# Editing a minibinder against a CheW-like protein from Azospirillum

Our target is a CheW-like domain-containing protein from Azospirillum.

Target sequence: MHEYESGERVGRYLVLIDVDGRLHALSSNAIQGVSQDDADPGECILALNGGRFLRLPVPFGQALDWLR

Starting binder: MVSEEEIRRIIDDAFAKIKAGKMNAEAGKLAKMKKEELKKVGEVIAKALKEQGVKPVVEELPNLIRFIMRDKDGRLIKVYLMRNGLYFSVRN

Backbone model:
Amino acid sequence: MHEYESGERVGRYLVLIDVDGRLHALSSNAIQGVSQDDADPGECILALNGGRFLRLPVPFGQALDWLR
Amino acid sequence: MVSEEEIRRIIDDAFAKIKAGKMNAEAGKLAKMKKEELKKVGEVIAKALKEQGVKPVVEELPNLIRFIMRDKDGRLIKVYLMRNGLYFSVRN
């Protein structure tokens, strides 16, 4: 049984785990950008299509590395 | 009273000992934790914190363990234990 982890790529999808431990599989088309949280710089905000947002339990730079 | 720096050191030290043992068991290759190992690692970390007088709220979430505590200055510290490492969040 495969256990997914944050930052893993499966086909055209990037797997991310949010602050609540939920898995998301996102294509690059679905991601509008990432923002640093200055009040809590160990977390960041991923903006998705349709006005959706995910909060990630990693700093901005780690999220950028995964999105590369 | 335990500072943010002391909390980081306690957690980093506990995690480093576990990773060193895991590397040896995996015979020359660093391996990422499985989910069942995550729970055991979380218990070791929680115990290390409690031994130093820190009482974290420990949340076992679907794909991570989150520790919530406060340092001596009252700042909220969250630690996320994931299969690929530890991530610290301090609210300023």

Every structure and every effect on binding here comes from computation, not from experiment.

1. We begin with R83N and S89R. The binder's loop residue R83 forms salt bridges with target E3 and E5, and its strand residue S89 hydrogen-bonds to target D40 and E43. The prediction against our baseline, the starting binder: much weaker. N83 reaches the backbone of target Y4 but makes no salt bridge, and R89 only grazes the two acids. Lost polar contacts at either site could be responsible.

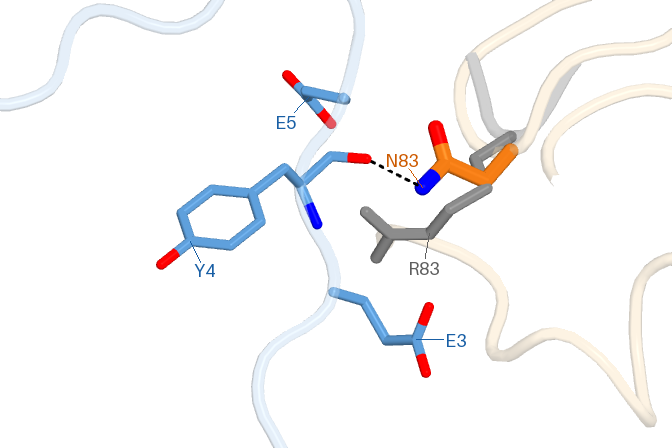
R83N beside target E3, Y4 and E5, with the old side chain gray, the new one orange and the target's residues blue. Throughout, dashed lines are the polar contacts of just the one model drawn; the discussion ignores those that don't recur across predictions.

2. Next come A27F, K35L and R91I. A27 has no steady partner, K35 lies against target E3, and R91 brushes target A39 and D40. This mutant is predicted to bind less strongly than the baseline. L35 keeps the contacts of K35 and I91 rests on target D40, but F27 finds no partner and binder S89 lets go of target E43. The cause is unclear.

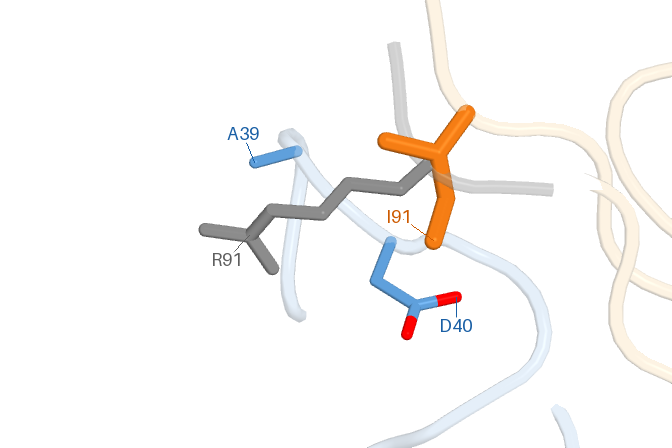
R91I beside target A39 and D40.

3. Now take K32R and R66S. K32 forms a salt bridge with target E5, while R66 forms one with target D20 and hydrogen-bonds to the backbone of target V19. If tested, this mutant should come out far behind the baseline. R32 still touches E5, without the bridge, and S66 makes no steady contact. Serine is probably too short to do the arginine's work.

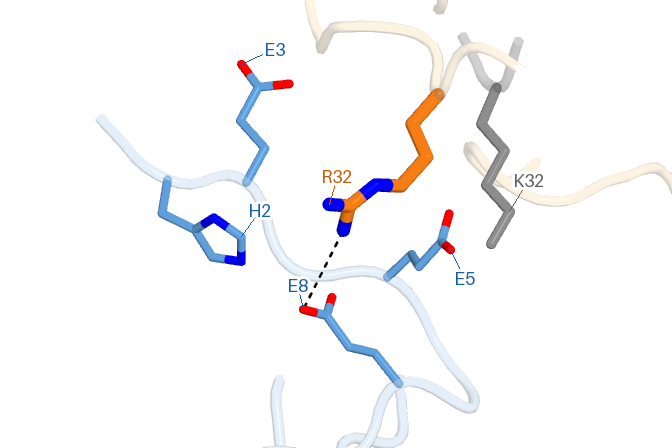
K32R with target H2, E3, E5 and E8.

4. Here we have L61K, M82Y and N84H. L61 touches target D20, M82 lies on target I17, and N84 skims target E5, S6 and W66. Predicted binding strength is far lower than the baseline's. The mutant cannot be placed reliably on the target, so we have no contacts to explain why.

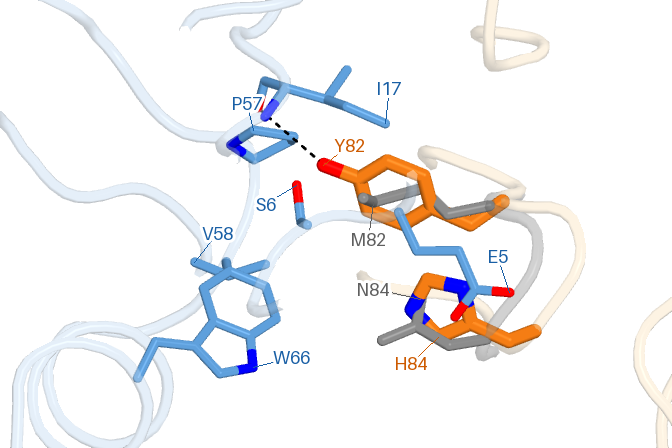
M82Y and N84H near target E5, S6, I17 and W66.

5. Consider L61H, P62A and R91M. L61 and P62 sit against the target loop at D20 and G21, and R91 lies near target D40. The prediction against the baseline: weaker. H61 adds a hydrogen bond to the D20 backbone and M91 meets D40, but A62 hardly reaches G21, and binder S89 loses its bond to target E43. Those losses may outweigh the gains.

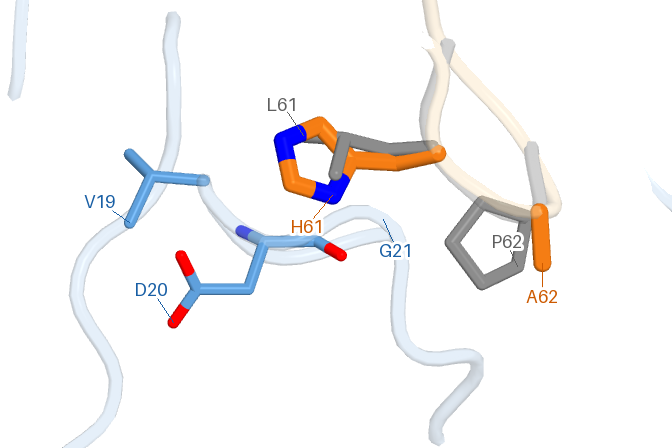
L61H and P62A beside target V19, D20 and G21.

6. We turn to N63W and R83H, both in loops. N63 touches target I17 and L23 and bonds to the target's G21 backbone; R83 pairs with target E3 and E5. We expect this mutant to bind less strongly than the baseline. W63 extends its contacts to target E3 and Y4, and H83 hydrogen-bonds to E3 without salt bridges. Mostly neutral histidine may suit these acids less well.

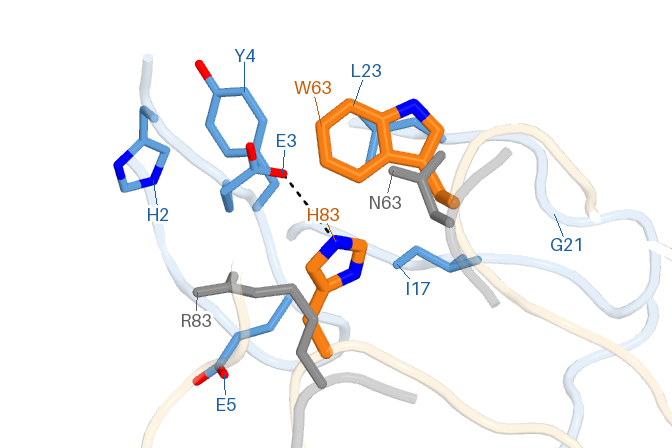
N63W and R83H among target E3, Y4, E5, I17, G21 and L23.

7. K35L returns, now with F88I. K35, in a helix, holds target E3 through its backbone, and F88 only grazes target G42. If tested, this pair should come out ahead of the baseline, so both edits carry forward. L35 keeps the backbone bond, which needs no lysine, and I88 remains marginal. Binder Y87 gains a hydrogen bond to target Q62, and binder E36 no longer sits near the like-charged E3, so the benefit may be indirect.

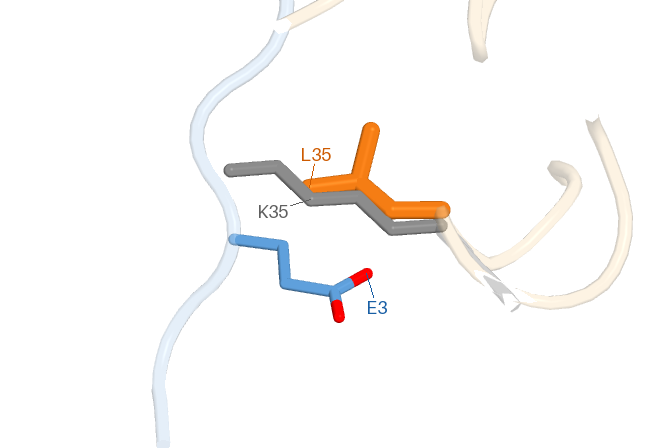
K35L beside target E3.

8. Next are K34P, Y87S and the reversal I88F. Y87 lies on target V58 and bonds to target Q62, while K34 and I88 brush target E3 and G42, respectively. Modelled binding seems far weaker than the baseline's. S87 bonds to the backbone of target P57, and the other two stay peripheral. Removing the ring with nothing else covering V58 is one plausible cost.

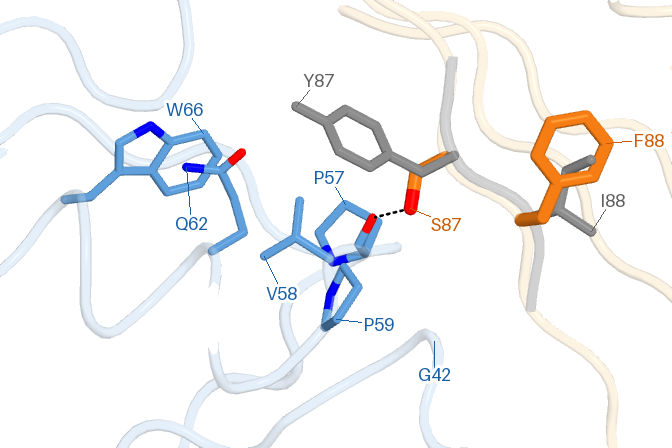
Y87S and I88F near target G42, P57, V58 and Q62.

9. Now K34E and R83Y. K34 scarcely meets target E3, whereas R83 grips it with a salt bridge and a hydrogen bond. The prediction against the baseline: weaker. E34 has no steady contact, Y83 lies on target H2 instead, and binder L35 loses E3 too. Removing two positive charges and adding a negative one probably suits this acidic stretch poorly.

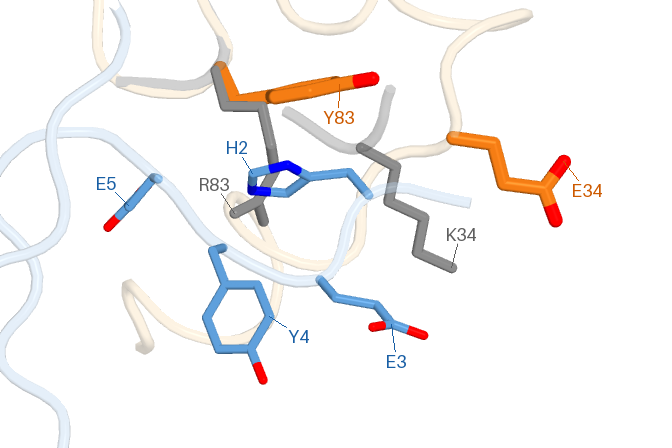
R83Y and K34E with target H2, E3, Y4 and E5.

10. Take P62H, N84R and V90K. P62 rests on target G21, N84 skims target E5, S6 and W66, and V90 skims target A39 through P41. This mutant is computed to bind far less strongly than the baseline. No dependable arrangement of the complex emerges, leaving the reason open.

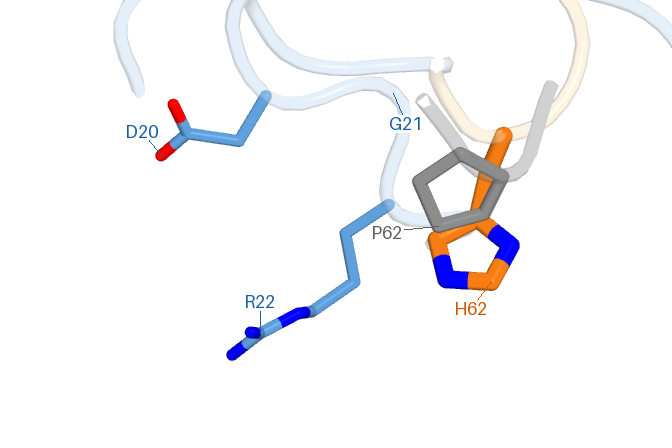
P62H beside target D20, G21 and R22.

11. At the binder's tail we have R91E and N92E. R91 lightly touches target A39 and D40, and N92 pairs backbone to backbone with A39. If tested, this mutant should fall far behind the baseline. The contacts stay the same, so they offer no explanation. Repulsion between the new glutamates and the acidic loop around D40 is a reasonable guess.

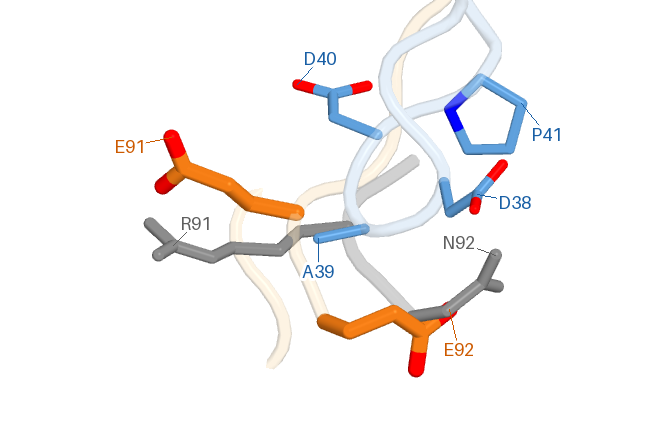
R91E and N92E beside target D38, A39, D40 and P41.

12. We move to M82R and I88L, both on strands. M82 sits against target I17 and P57, and I88 grazes target G42. Predicted binding strength is far below the baseline's. L88 stays marginal, while R82 leaves the methionine's partners for target W66 and a salt bridge with target E5. That bridge probably cannot repay the lost hydrophobic packing.

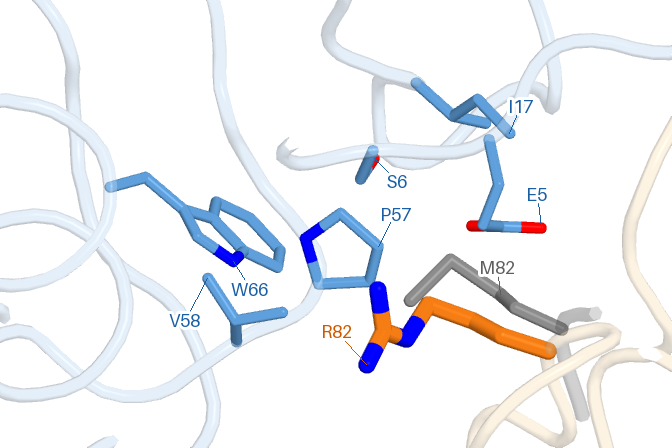
M82R among target E5, I17, P57 and W66.

13. Here P62A comes with R91G. P62 contacts target G21, and R91 brushes target A39 and D40. The prediction against the baseline: much weaker. Both new residues hardly touch the target, although binder V90 gains a backbone bond to D40. Giving up a proline and putting glycine in a strand may both make the binder floppier.

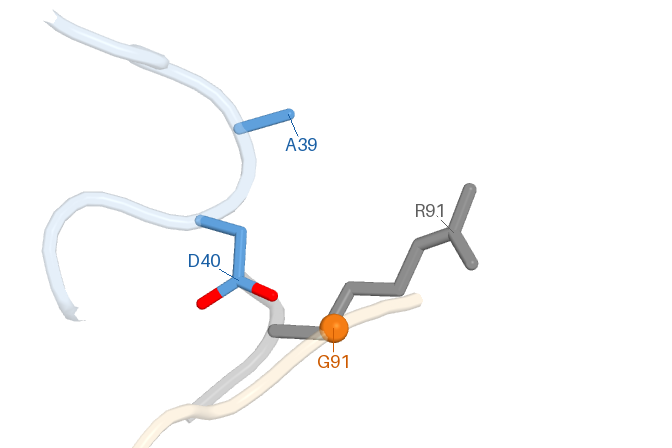
R91G near target A39 and D40.

14. Consider L64V, Y87F and V90I. L64 touches target G21, Y87 engages target V58 and Q62, and V90 skims target A39 through P41. We expect this mutant to bind far less strongly than the baseline. Its placement is too uncertain to read contacts from. Phenylalanine lacks tyrosine's hydrogen-bonding hydroxyl, but we cannot single out that edit.

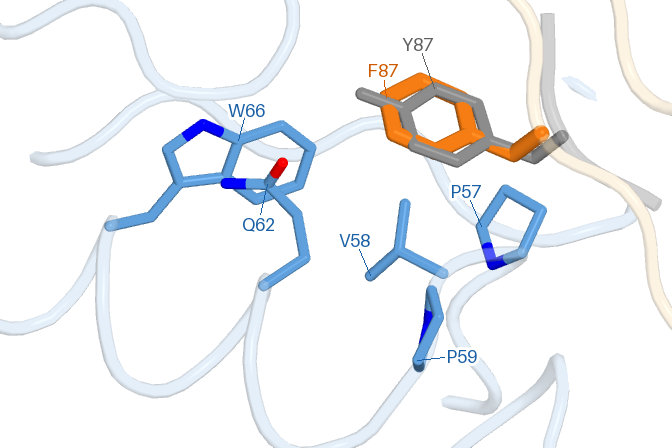
Y87F with target P57, V58, P59, Q62 and W66.

15. Now N24K, K32P and R91I. N24 has no steady partner, K32 forms a salt bridge with target E5, and R91 grazes target A39 and D40. If tested, this mutant should come out ahead of the baseline, and all three edits carry forward. K24 brushes target P41, P32 rests on E5, and I91 on D40. Binder A25 also settles onto target P41 and P59. Better packing may outweigh the salt bridges lost at binder positions 32 and 66.

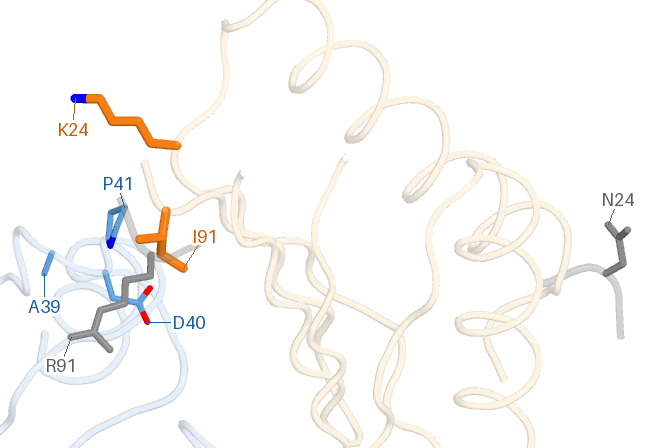
R91I and N24K beside target A39, D40 and P41.

16. Next are L64H, Y80E and Y87R, all on strands. L64 covers target V19, G21 and P57; Y80 bonds to target E43 and touches P57; Y87 covers target V58, P59 and Q62. Modelled binding seems far weaker than the baseline's. There is no trustworthy complex to inspect, but polar replacements probably suit this largely nonpolar patch poorly, and E80 could repel E43.

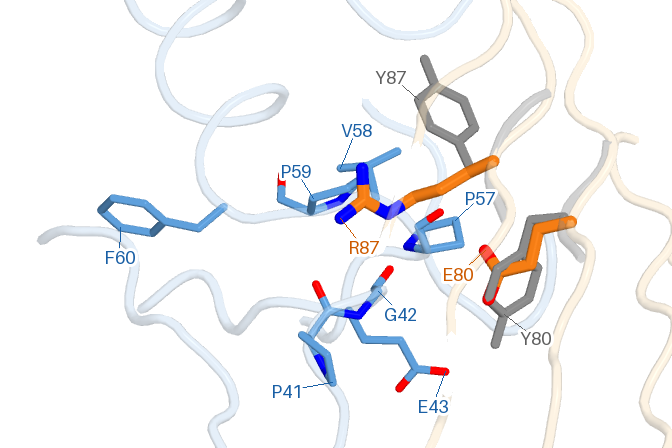
Y87R and Y80E, laid onto the earlier design's pose, near target E43, P57, V58 and P59.

17. Take I10V and A27F. I10, in the first helix, has no steady target contact, and A27 just reaches target Q62. The prediction against the baseline: much weaker. Neither new residue engages the target, binder A25 loses target P59, and binder L64 and M82 lose target P57. Perhaps the ring lacks room among its present neighbors, or V10 unsettles the fold.

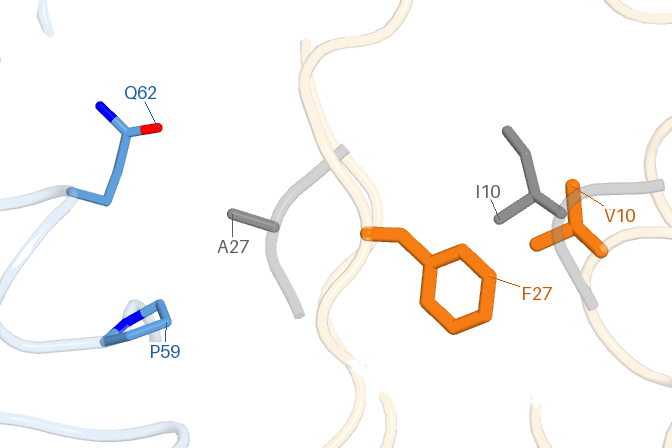
A27F and I10V, with target P59 and Q62.

18. We come to G21N and M33I, in binder loops. The binder's own G21 has no steady target partner, and M33 grazes target E3. This mutant is predicted to bind less strongly than the baseline. Neither replacement holds the target. Binder R66 regains its bridge to target D20, but binder A25 leaves target P41 and P59, suggesting an indirect cost.

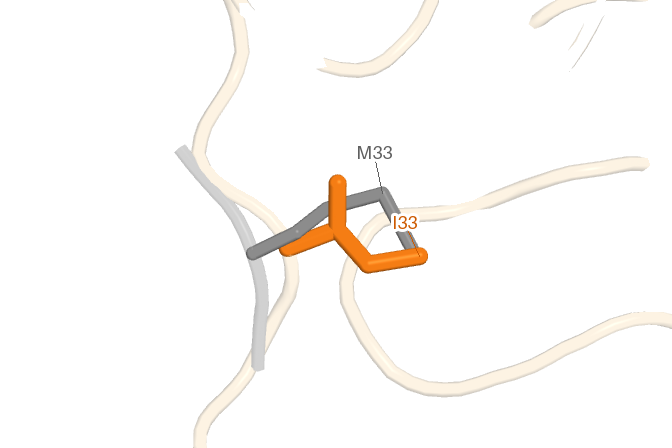
M33I, with no target residue close enough to draw.

19. Now A27F comes with Y87S. A27 just reaches target Q62, while Y87 lies across target V58, P59 and Q62 and bonds to Q62. If tested, this pair should come out ahead of the baseline, and both edits stay. F27 now covers all three of those residues plus target W66, while S87 only skims the surface. The small serine probably makes room for the new ring. That fits the earlier losses with either edit apart, though those mutants carried other edits too.

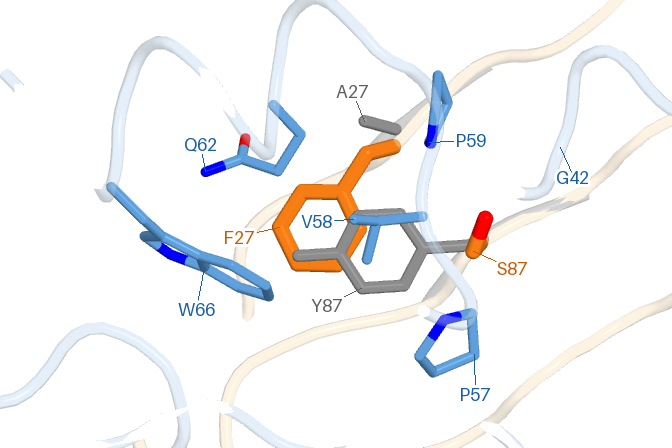
Y87S and A27F among target V58, P59, Q62 and W66.

That last mutant is our best overall, and it is predicted to bind far more strongly than the starting binder. It carries N24K, A27F, K32P, K35L, Y87S, F88I and R91I.

Final sequence: MVSEEEIRRIIDDAFAKIKAGKMKAEFGKLAPMKLEELKKVGEVIAKALKEQGVKPVVEELPNLIRFIMRDKDGRLIKVYLMRNGLSISVIN

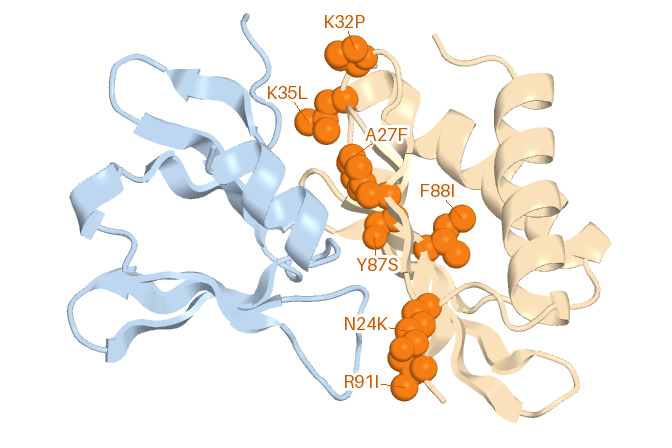
The whole final complex, with the target pale blue, the binder pale orange and the side chains that differ from the start as orange spheres.

So what does this target want? The edits always come in groups, so lessons about single positions are inferences. The predictions favor one aromatic ring over target V58, P59 and Q62, best supplied by binder F27 with a small serine at 87. They also favor nonpolar side chains at binder 64 and 82, around target I17, and close packing by binder A25 on target P41 and P59.

For the target's acidic stretches, they favor keeping the binder's basic and hydrogen-bonding side chains: R83 at target E3, R66 at the backbone of target V19, and K78, Y80 and S89 around target D40 and E43. Not every acid needs a positive partner, since binder P32, L35 and I91 all sit beside one in the best design.

The predictions argue against charge at binder 82, glutamates at the binder's tail, and replacing its P62, R66 or R83. At binder 27 and 87, they disfavor having rings at both positions or at neither.